User: The target is a winged helix-turn-helix transcriptional regulator from an Armatimonadota bacterium.

Target sequence: MNCTDATAYMGQLADLFARAVSETLTTEVLRGVGVEGMTPSLLAALECLHRRGVGGVGDLARDLGVTYAAASQFAARLEQKGLLVRQHDARDRRRAALRLSTRGAQVVDQVARLRADRLQAILARMPEEQRQALLDALEAFLFHAFEDAAAIERLCGRCRIPHSPQCVVNQMALARTGRGVKRPCCTPRSDAPEGGGTVPNA

Starting nanobody, numbered sequentially along the chain: QVQLQESGGGLVQPGGSLRLSCAASGSIAGYAYLGWYRQAPGKQREPVAISVRGGSTSYAEPVKGRFTISRDNAQNKVYLQMNSLKPEDTAVYYCWLLFPGDVELSWGQGTQVTVSS

Folding the sequences together gives this model.
């Protein structure tokens, strides 16, 4: 690879940027939260349950895109750490509902604060004009990298952003297609039926 | 909360030009995405042009090279310059914007464009 090739150089910068963001927002955050044995996968499972509120192992597996067995192991490890609780269905003792314990919810909140703090620490060292330029460049890059609904849906299934109607991925979907992403937590009411002569639905 | 009002539609012959304007009741500088959709009779609405904060744009394939979207942040207006118009461009044109964190697009009332041979 020719290091003076502008495209090749941009590729190296993009790769390093992705690694630096991952280190800042995942690796350093896991270190700062102080839960022994917390991995990116366990954190993702914890965050997923936080967004859902209450759900089964099957729901967790579907939301994370993993096997039922893997989701069951994540749930067991989170329970061992005191971060989630099981609530058995009185009518079906083989099914258990999962939800975060108080400590589990506190860990998710601490993770969110640590992510914001670490990102802000980097941004604060940049002049305001550079911060705005970075925002504009990121919006433009992501907008062009994810040109259709299928690409946006794949991004949604893999991102660490809490799945909500307000999330960045859902906003890209709204801008591109007039509809939000199809996942339950990211499906806005913009798909409501149209009336004659009214403003188009999103 | 921002109100949008389109203008500049009308009847034009094929090959002609129109410039649509969308006046916003408040600042548009903070909007990450804004643009134009159109809806022909009996069809689903479709995207026409998107402007991303910072200058990037995207156009639907049928209008590429003929339509140009632009922003005027000082006057809080969005424009759509439409050149080389075809009968297939006949539709109601809606401007829209999306504020970061909004759950749905904010739409204008629409302006009719009719391209008649």
């Amino acid at each position: 690879m020719n290091c003076t090739d502008a495209t090749a150089y941009m590729g190296q910068l993009a790769d390093l940027f992705a690694r630096a963001v991952s280190e800042t927002l995942t690796t350093e955050v896991l270190r700062g939260v102080g839960v022994e044995g917390m991995t990116p996968s366990l954190l993702a499972a914890l965050e997923c349950l936080h967004r859902r509120g209450v759900g089964g192992v099957g729901d967790l597996a579907r939301d994370l895109g993993v096997t039922y067995a893997a989701a069951s192991q994540f749930a067991a490890r989170l329970e061992q750490k005191g971060l989630l609780v099981r609530q058995h269905d009185a009518r079906d003792r083989r099914r258990a509902a999962l939800r975060l314990s108080t400590r589990g919810a506190q860990v998710v909140d601490q993770v969110a604060r640590l992510r914001a703090d670490r990102l802000q620490a980097i941004l604060a060292r940049m002049p305001e004009e550079q911060r705005q330029a970075l925002l504009d460049a990121l919006e433009a890059f992501l907008f062009h990298a994810f040109e259709d609904a299928a690409a946006i849906e794949r991004l949604c299934g893999r991102c660490r952003i809490p799945h909500s109607p307000q999330c960045v991925v859902n906003q890209m979907a709204l801008a591109r297609t007039g509809r939000g992403v199809k996942r339950p937590c990211c499906t806005p009411r913009s798909d409501a039926p149209e009336g004659g002569g009214t403003v188009p639905n999103a | 909360q921002v109100q949008l009002q389109e203008s500049g539609g009308g009847l034009v012959q094929p090959g002609g030009s129109l410039r649509l304007s969308c006046a916003a009741s408040g600042s548009i500088a903070g909007y990450a995405y804004l643009g134009w959709y159109r809806q022909a009779p009996g069809k689903q609405r479709e995207p026409v042009a998107i402007s991303v904060r910072g200058g990037s744009t995207s156009y639907a394939e049928p209008v590429k090279g003929r339509f140009t979207i632009s922003r005027d942040n000082a006057q809080n207006k969005v424009y759509l310059q439409m050149n080389s118009l075809k009968p297939e461009d006949t539709a109601v044109y809606y401007c829209w914007l999306l504020f970061p964190g909004d759950v749905e697009l904010s739409w204008g009332q629409g302006t009719q464009v009719t391209v008649s041979s």

Every structure and binding effect discussed here is computed, not measured.

What happens with proline in place of the nanobody's Val52 and valine in place of its Leu98?

Advisor: Val52, in CDR2, rests against target Phe143, and Leu98, in CDR3, against target Gln171 and Leu174. Predicted affinity falls, and the mutant has no reliable placement on the target. Proline may strain the backbone, or the shorter valine may not reach its partners. The starting design remains the incumbent.

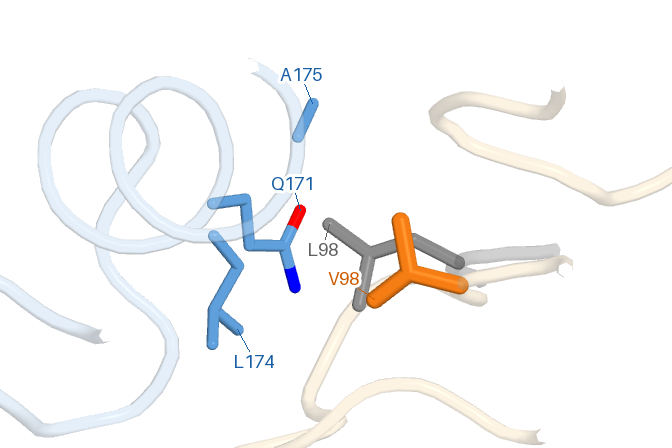
Valine in place of Leu98 near target Gln171, Leu174 and Ala175, with the old side chain gray, the new one orange and target residues blue. The close-ups each come from a single predicted structure, whose polar contacts are dashed; the discussion ignores those that don't recur across predictions.

User: How about methionine in place of Tyr33 and leucine in place of Ser56?

Advisor: Tyr33, in CDR1, touches target Phe143, Gln171, Met172 and Ala175, while Ser56, in CDR2, hydrogen-bonds to target His144. Predicted affinity is far lower, with no dependable binding geometry. Losing a broad ring and a hydrogen-bonding hydroxyl together could account for that. Neither edit is kept.

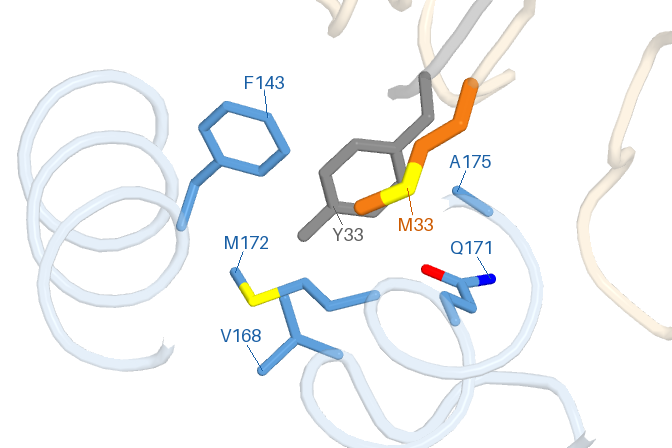
Methionine in place of Tyr33, with target Phe143, Gln171, Met172 and Ala175.

User: And alanine in place of Val52, phenylalanine in place of Trp96 and aspartate in place of Gly101?

Advisor: Val52 meets target Phe143. In CDR3, Trp96 lies against target Ala175, and Gly101 only grazes target Gln166 and Gln171. The combination is computed to be favorable, and this mutant becomes the incumbent.

Each new residue keeps its predecessor's contacts. The nanobody's Tyr37 gains a hydrogen bond to the backbone of target Ala175, its Ile50 now reaches target Ala175 and Arg176, and its Trp107 leaves target Pro200. Smaller side chains may let the helix settle closer, though no single edit can be credited.

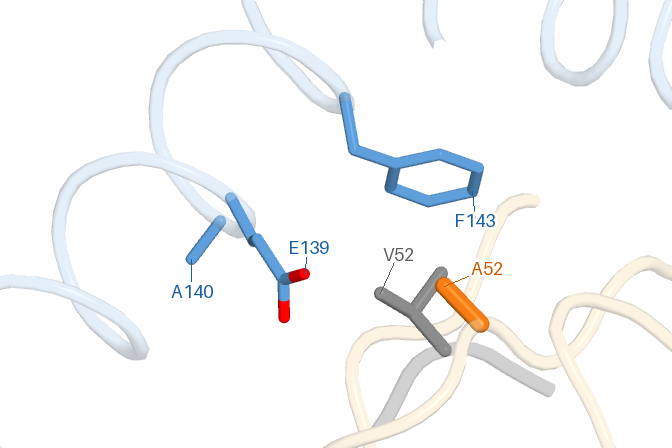
Alanine in place of Val52, with target Glu139, Ala140 and Phe143.

User: What about glutamate in place of Asp102 and threonine in place of Val103?

Advisor: In CDR3, Asp102 hydrogen-bonds through its backbone to target Gln171, and Val103 touches Pro165 in a target loop. Predicted affinity is essentially unchanged. Both contacts persist, plausibly because glutamate offers the same backbone and threonine has nearly valine's shape. The incumbent stands.

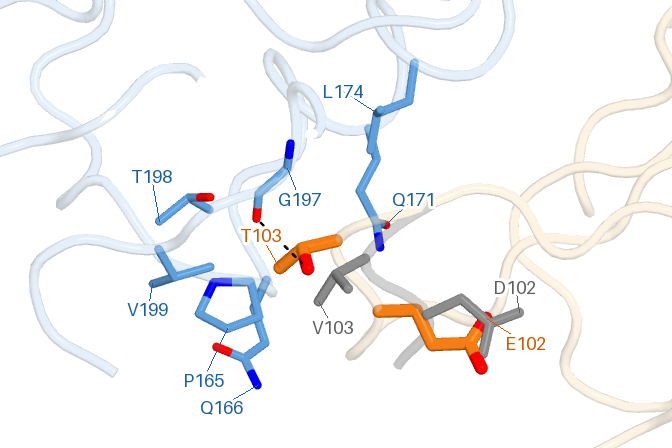
Glutamate in place of Asp102 and threonine in place of Val103, near target Pro165, Gln166 and Gln171.

User: Suppose we have phenylalanine in place of Ala32, leucine in place of Tyr33 and phenylalanine in place of Leu98.

Advisor: Ala32, in CDR1, only skims target Gln171. Tyr33 spans four target residues, and Leu98 meets target Gln171 and Leu174. Predicted affinity falls sharply, so the edits are dropped.

Phe32 reaches target Glu139, Val168 and Met172, and Phe98 keeps leucine's partners. However, Leu33 misses target Ala175, and Asp102 loses its bond to target Gln171. The added contacts apparently cannot compensate for a disturbed fit around that glutamine.

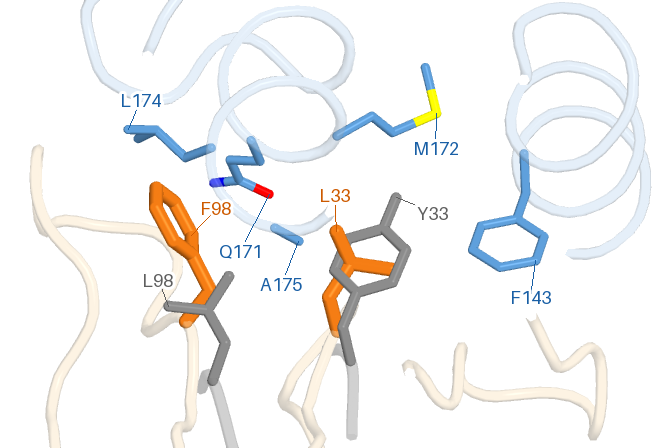
Leucine in place of Tyr33 and phenylalanine in place of Leu98, with target Phe143, Gln171, Leu174 and Ala175.

User: What comes of serine in place of Arg53, phenylalanine in place of Leu98 and tryptophan in place of Glu104?

Advisor: Arg53, in CDR2, forms a salt bridge with target Glu139. Leu98 sits against target Gln171 and Leu174, and Glu104 brushes the latter. This set is computed to be strongly unfavorable and is not kept. No trustworthy complex emerges, perhaps because a charge pair disappears while two bulky rings crowd CDR3.

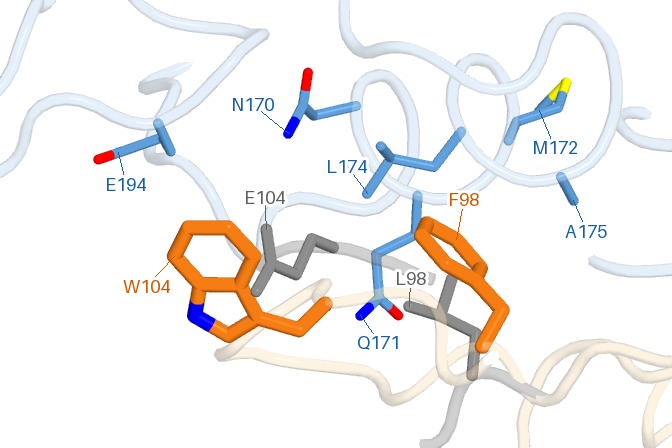
Phenylalanine in place of Leu98 and tryptophan in place of Glu104, laid onto the earlier design's pose near target Gln171 and Leu174.

User: Take histidine in place of Pro100, asparagine in place of Val103 and serine in place of Leu105.

Advisor: All lie in CDR3. Pro100's backbone hydrogen-bonds to target Gln171, Val103 touches target Pro165, and Leu105 touches target Leu174. Predicted affinity is much lower, and the incumbent stays.

The nanobody repositions. His100 and Ser105 find no lasting partner, Asn103 moves to target Gln166, and Leu98 and Asp102 lose their contacts with target Gln171. Proline probably helps shape the loop, while serine is a poor match for leucine's nonpolar surface.

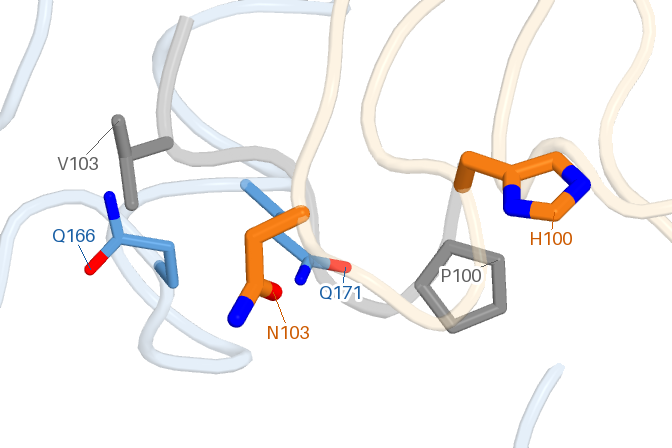
Histidine in place of Pro100 and asparagine in place of Val103, near target Gln166 and Gln171, with the old binder laid onto the new pose.

User: How do lysine in place of Arg53, isoleucine in place of Phe96 and glutamine in place of Leu105 fare?

Advisor: The original residues meet target Glu139, Ala175 and Leu174, respectively. Predicted affinity falls steeply, with no well-defined docking, and none is retained. Keeping a positive charge at 53 is not enough here. Arginine's shape may matter, or the cost may lie in the two altered nonpolar contacts.

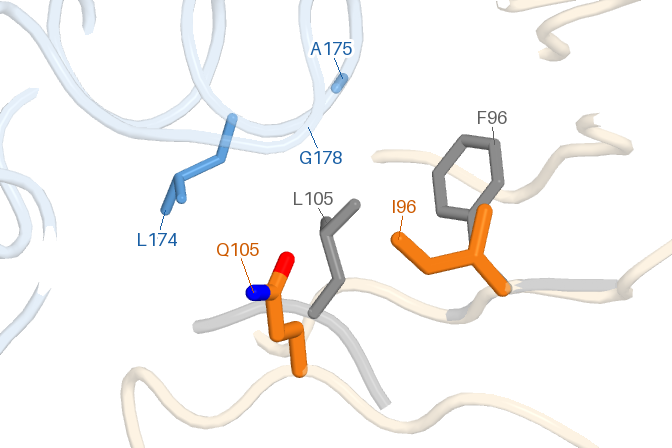
Isoleucine in place of Phe96 and glutamine in place of Leu105, laid onto the earlier design's pose beside target Leu174, Ala175 and Gly178.

User: And glutamine in place of both Arg53 and Leu98?

Advisor: Arg53 pairs with target Glu139, and Leu98 nestles against target Gln171 and Leu174. The pair of edits is computed to be very unfavorable, leaving the incumbent in place. The binding mode is unresolved, but neutral, polar glutamine can neither form a salt bridge nor offer leucine's greasy tip.

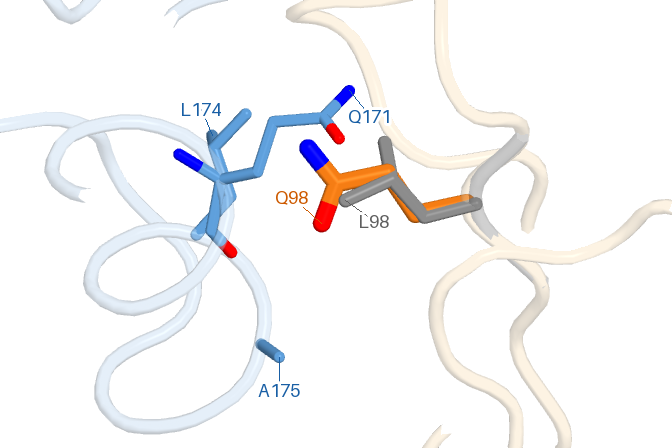
Glutamine in place of Leu98, laid onto the earlier design's pose near target Gln171, Leu174 and Ala175.

User: What about arginine in place of Ala32 and lysine in place of Val103?

Advisor: Ala32 scarcely reaches target Gln171, and Val103 rests on target Pro165. Predicted affinity rises, making this mutant the incumbent.

Arg32 forms a salt bridge with target Glu139 and both leans on and hydrogen-bonds to target Gln171. Lys103 lies along target Pro165 and Gln166. Long side chains seem to reach polar partners that the short ones could not, though their separate contributions are unknown.

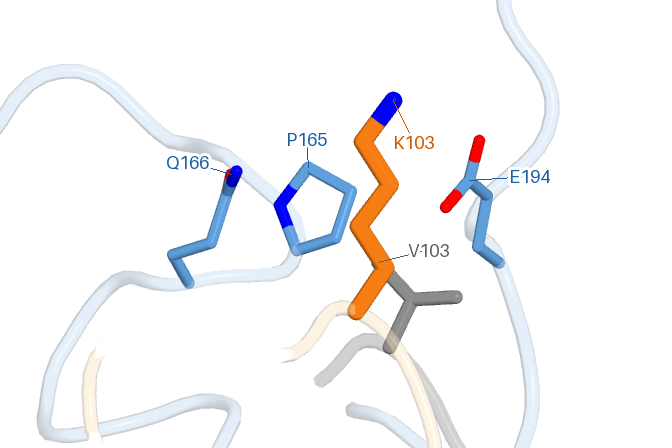
Lysine in place of Val103, with target Pro165, Gln166 and Glu194.

User: Then what of lysine in place of Arg32 and threonine in place of Lys103?

Advisor: Arg32 links target Glu139 and Gln171, while Lys103 covers target Pro165 and Gln166. Predicted affinity holds about level, so the incumbent is unchanged.

Lys32 keeps the hydrogen bond to Gln171 but not the salt bridge, and Thr103 touches only Pro165. This suggests that the hydrogen bond matters more than either lost contact.

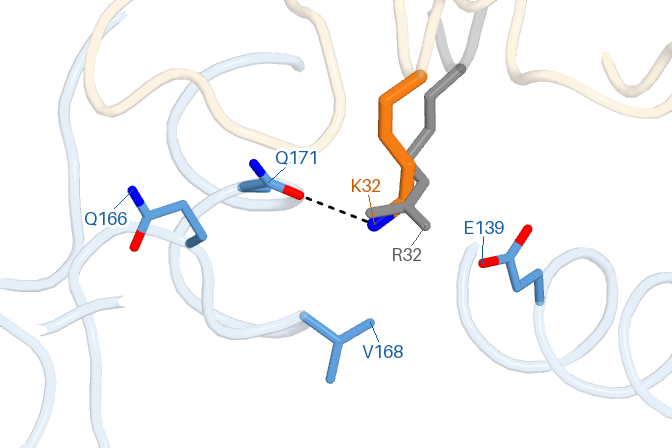
Lysine in place of Arg32, with target Glu139, Gln166, Val168 and Gln171.

User: Consider glycine in place of Ser56, glutamate in place of Asp102 and serine in place of Glu104.

Advisor: Ser56 touches target Phe143 and His144, hydrogen-bonding to the histidine. Asp102's backbone bonds to target Gln171, and Glu104 grazes target Leu174. Predicted affinity is lower, and the edits are set aside.

Positions 102 and 104 keep their contacts, whereas Gly56 hardly reaches either partner. Since Glu102 was tolerated earlier, the missing serine hydroxyl is a likely cause, though it is not isolated.

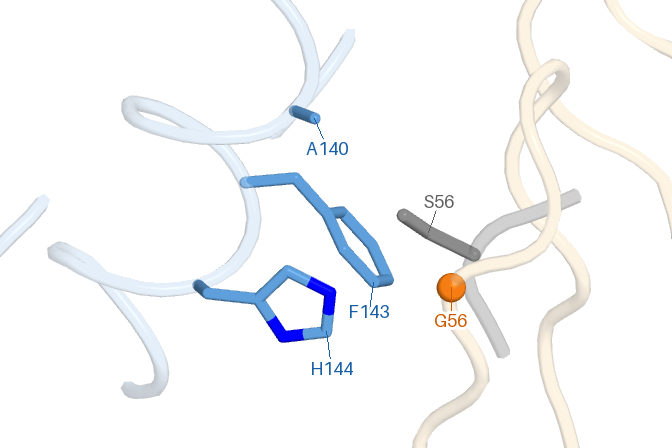
Glycine in place of Ser56, with target Ala140, Phe143 and His144.

User: What happens with glutamine in place of Ser56 and valine in place of Leu105?

Advisor: Ser56 provides the hydrogen bond to target His144, and Leu105 rests against target Leu174. These edits are computed to be unfavorable and are not adopted.

Gln56 touches target Ala140, Phe143 and His144 but makes no hydrogen bond, so a longer polar side chain may overshoot. Val105 still meets Leu174, possibly less snugly.

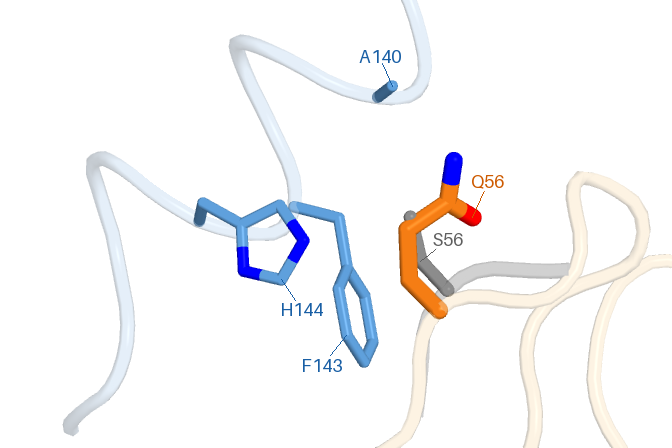
Glutamine in place of Ser56, with target Ala140, Phe143 and His144.

User: And serine in place of Arg32 with glycine in place of Leu98?

Advisor: Arg32 engages target Glu139 and Gln171, and Leu98 covers target Gln171 and Leu174. Predicted affinity falls a long way, and the incumbent remains.

The nanobody shifts, Ser32 only brushes Gln171, and Gly98 has no stable contact. The backbone bonds from Phe99 and Asp102 to target Gln171 also vanish. The two larger side chains probably help hold CDR3 in position around that residue.

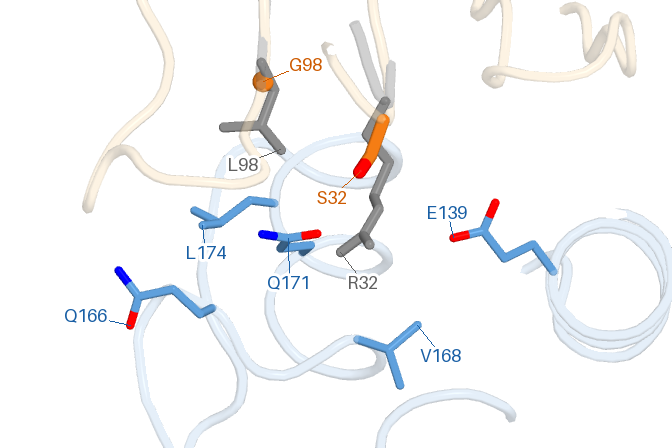
Serine in place of Arg32 and glycine in place of Leu98, with target Glu139, Gln171 and Leu174.

User: How about arginine in place of Ser56 and isoleucine in place of Leu98?

Advisor: Ser56 meets target Phe143 and His144, and Leu98 meets target Gln171 and Leu174. Predicted affinity is lower for this mutant, which is passed over.

Both replacements keep those neighbors, and Arg32 gains contacts with target Gln166 and Val168, but the hydrogen bond to His144 is gone again. That loss may explain the result, as may isoleucine's different branching.

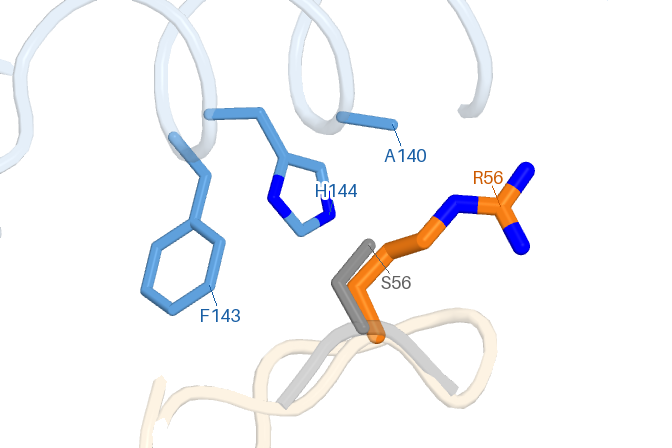
Arginine in place of Ser56, with target Ala140, Phe143 and His144.

User: What follows from valine in place of Pro100, proline in place of Lys103 and arginine in place of Leu105?

Advisor: Pro100's backbone bonds to target Gln171, Lys103 lies on target Pro165 and Gln166, and Leu105 contacts target Leu174. The trio is computed to be highly unfavorable and is discarded.

The nanobody sits differently, with Val100 against target Pro165 and neither Pro103 nor Arg105 holding a contact. The backbone bonds to Gln171 from positions 99, 100 and 102 all disappear. Relocating a proline likely reshapes CDR3, and arginine suits the nonpolar Leu174 poorly.

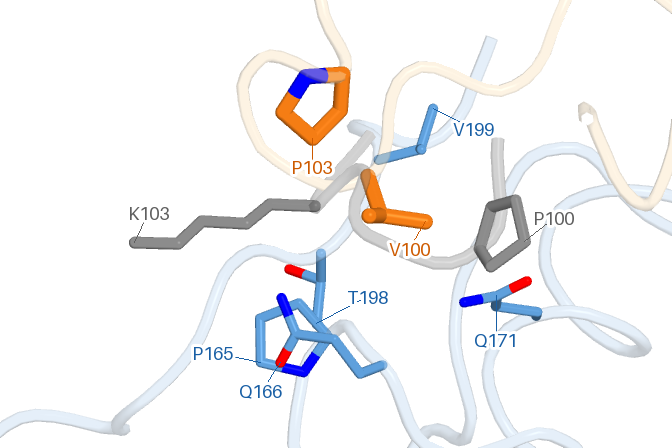
Valine in place of Pro100 and proline in place of Lys103, near target Pro165, Gln166 and Gln171, with the old binder laid onto the new pose.

User: And glycine in place of Tyr33 with isoleucine in place of Arg53?

Advisor: Tyr33 contacts target Phe143, Gln171, Met172 and Ala175, and Arg53 pairs with target Glu139. Predicted affinity falls heavily, no convincing arrangement is found, and the incumbent stays. Glycine presumably leaves a cavity where the ring sat, and isoleucine offers the glutamate no countercharge.

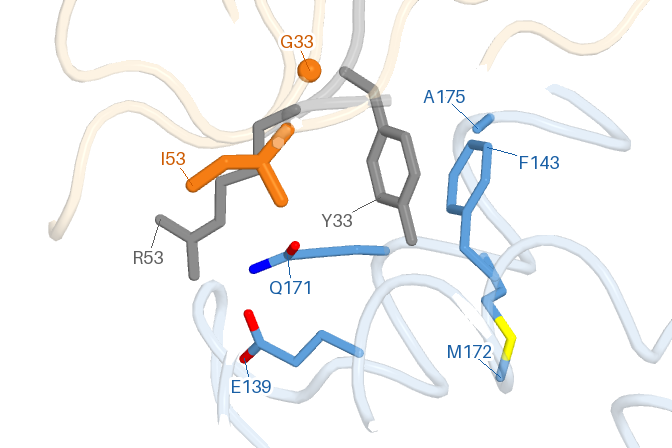
Glycine in place of Tyr33 and isoleucine in place of Arg53, with target Glu139, Phe143, Gln171, Met172 and Ala175.

User: What about asparagine in place of Ser58, threonine in place of Pro100 and valine in place of Leu105?

Advisor: Ser58, in CDR2, touches target Phe143 and hydrogen-bonds to target Arg176. Pro100 bonds to target Gln171, and Leu105 meets target Leu174. Predicted affinity is far lower, so these are not carried forward.

Asn58 keeps Phe143 but loses the hydrogen bond, Val105 keeps Leu174, and Thr100 just grazes target Gln166. The nanobody moves and all three CDR3 backbone bonds to Gln171 break, again suggesting that Pro100 organizes the loop.

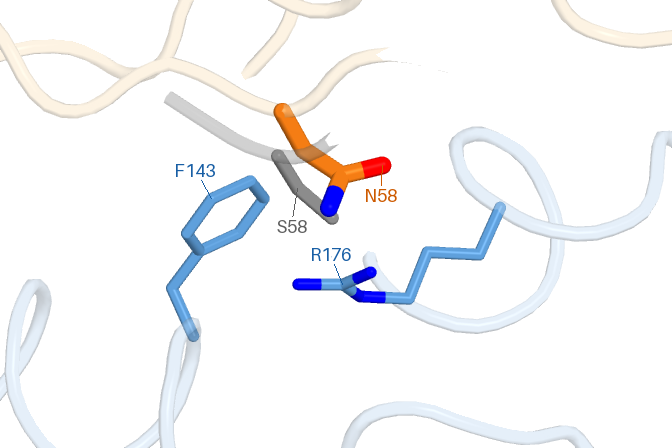
Asparagine in place of Ser58, with target Phe143 and Arg176.

User: Which design comes out best overall?

Advisor: The incumbent, which adds Arg32, Ala52, Phe96, Asp101 and Lys103 to the starting framework and loops. Its predicted affinity is far higher than the starting design's, and its modelled interface is moderately confident.

Final sequence: QVQLQESGGGLVQPGGSLRLSCAASGSIAGYRYLGWYRQAPGKQREPVAISARGGSTSYAEPVKGRFTISRDNAQNKVYLQMNSLKPEDTAVYYCFLLFPDDKELSWGQGTQVTVSS

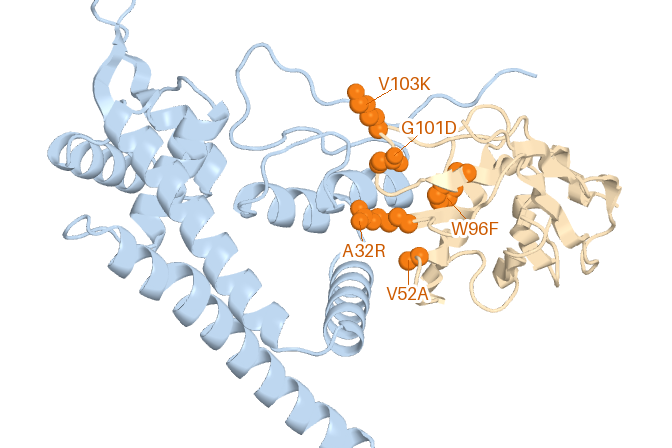
The whole final complex, with the target pale blue, the binder pale orange and side chains that differ from the start as orange spheres.

User: What does this target want from a binder?

Advisor: The predictions favor surrounding target Gln171 with a long hydrogen-bond donor at binder position 32, arginine or lysine, and the backbone of CDR3 residues 99, 100 and 102, with proline at 100. They favor nonpolar cover for target Phe143, Leu174 and Ala175, supplied by binder Tyr33, Ile50, Ala52, Phe96, Leu98 and Leu105.

Among polar contacts, they favor binder Arg53 opposite target Glu139, and small hydroxyl side chains at 56 and 58 for target His144 and Arg176. Binder positions 102 and 103 tolerate some variety.

They argue against shrinking Tyr33, replacing Arg53, Leu98 or Pro100, putting a polar residue at 105, or trading Ser56's hydrogen bond for bulk. Because every mutant combines edits, these preferences are inferred from recurring patterns.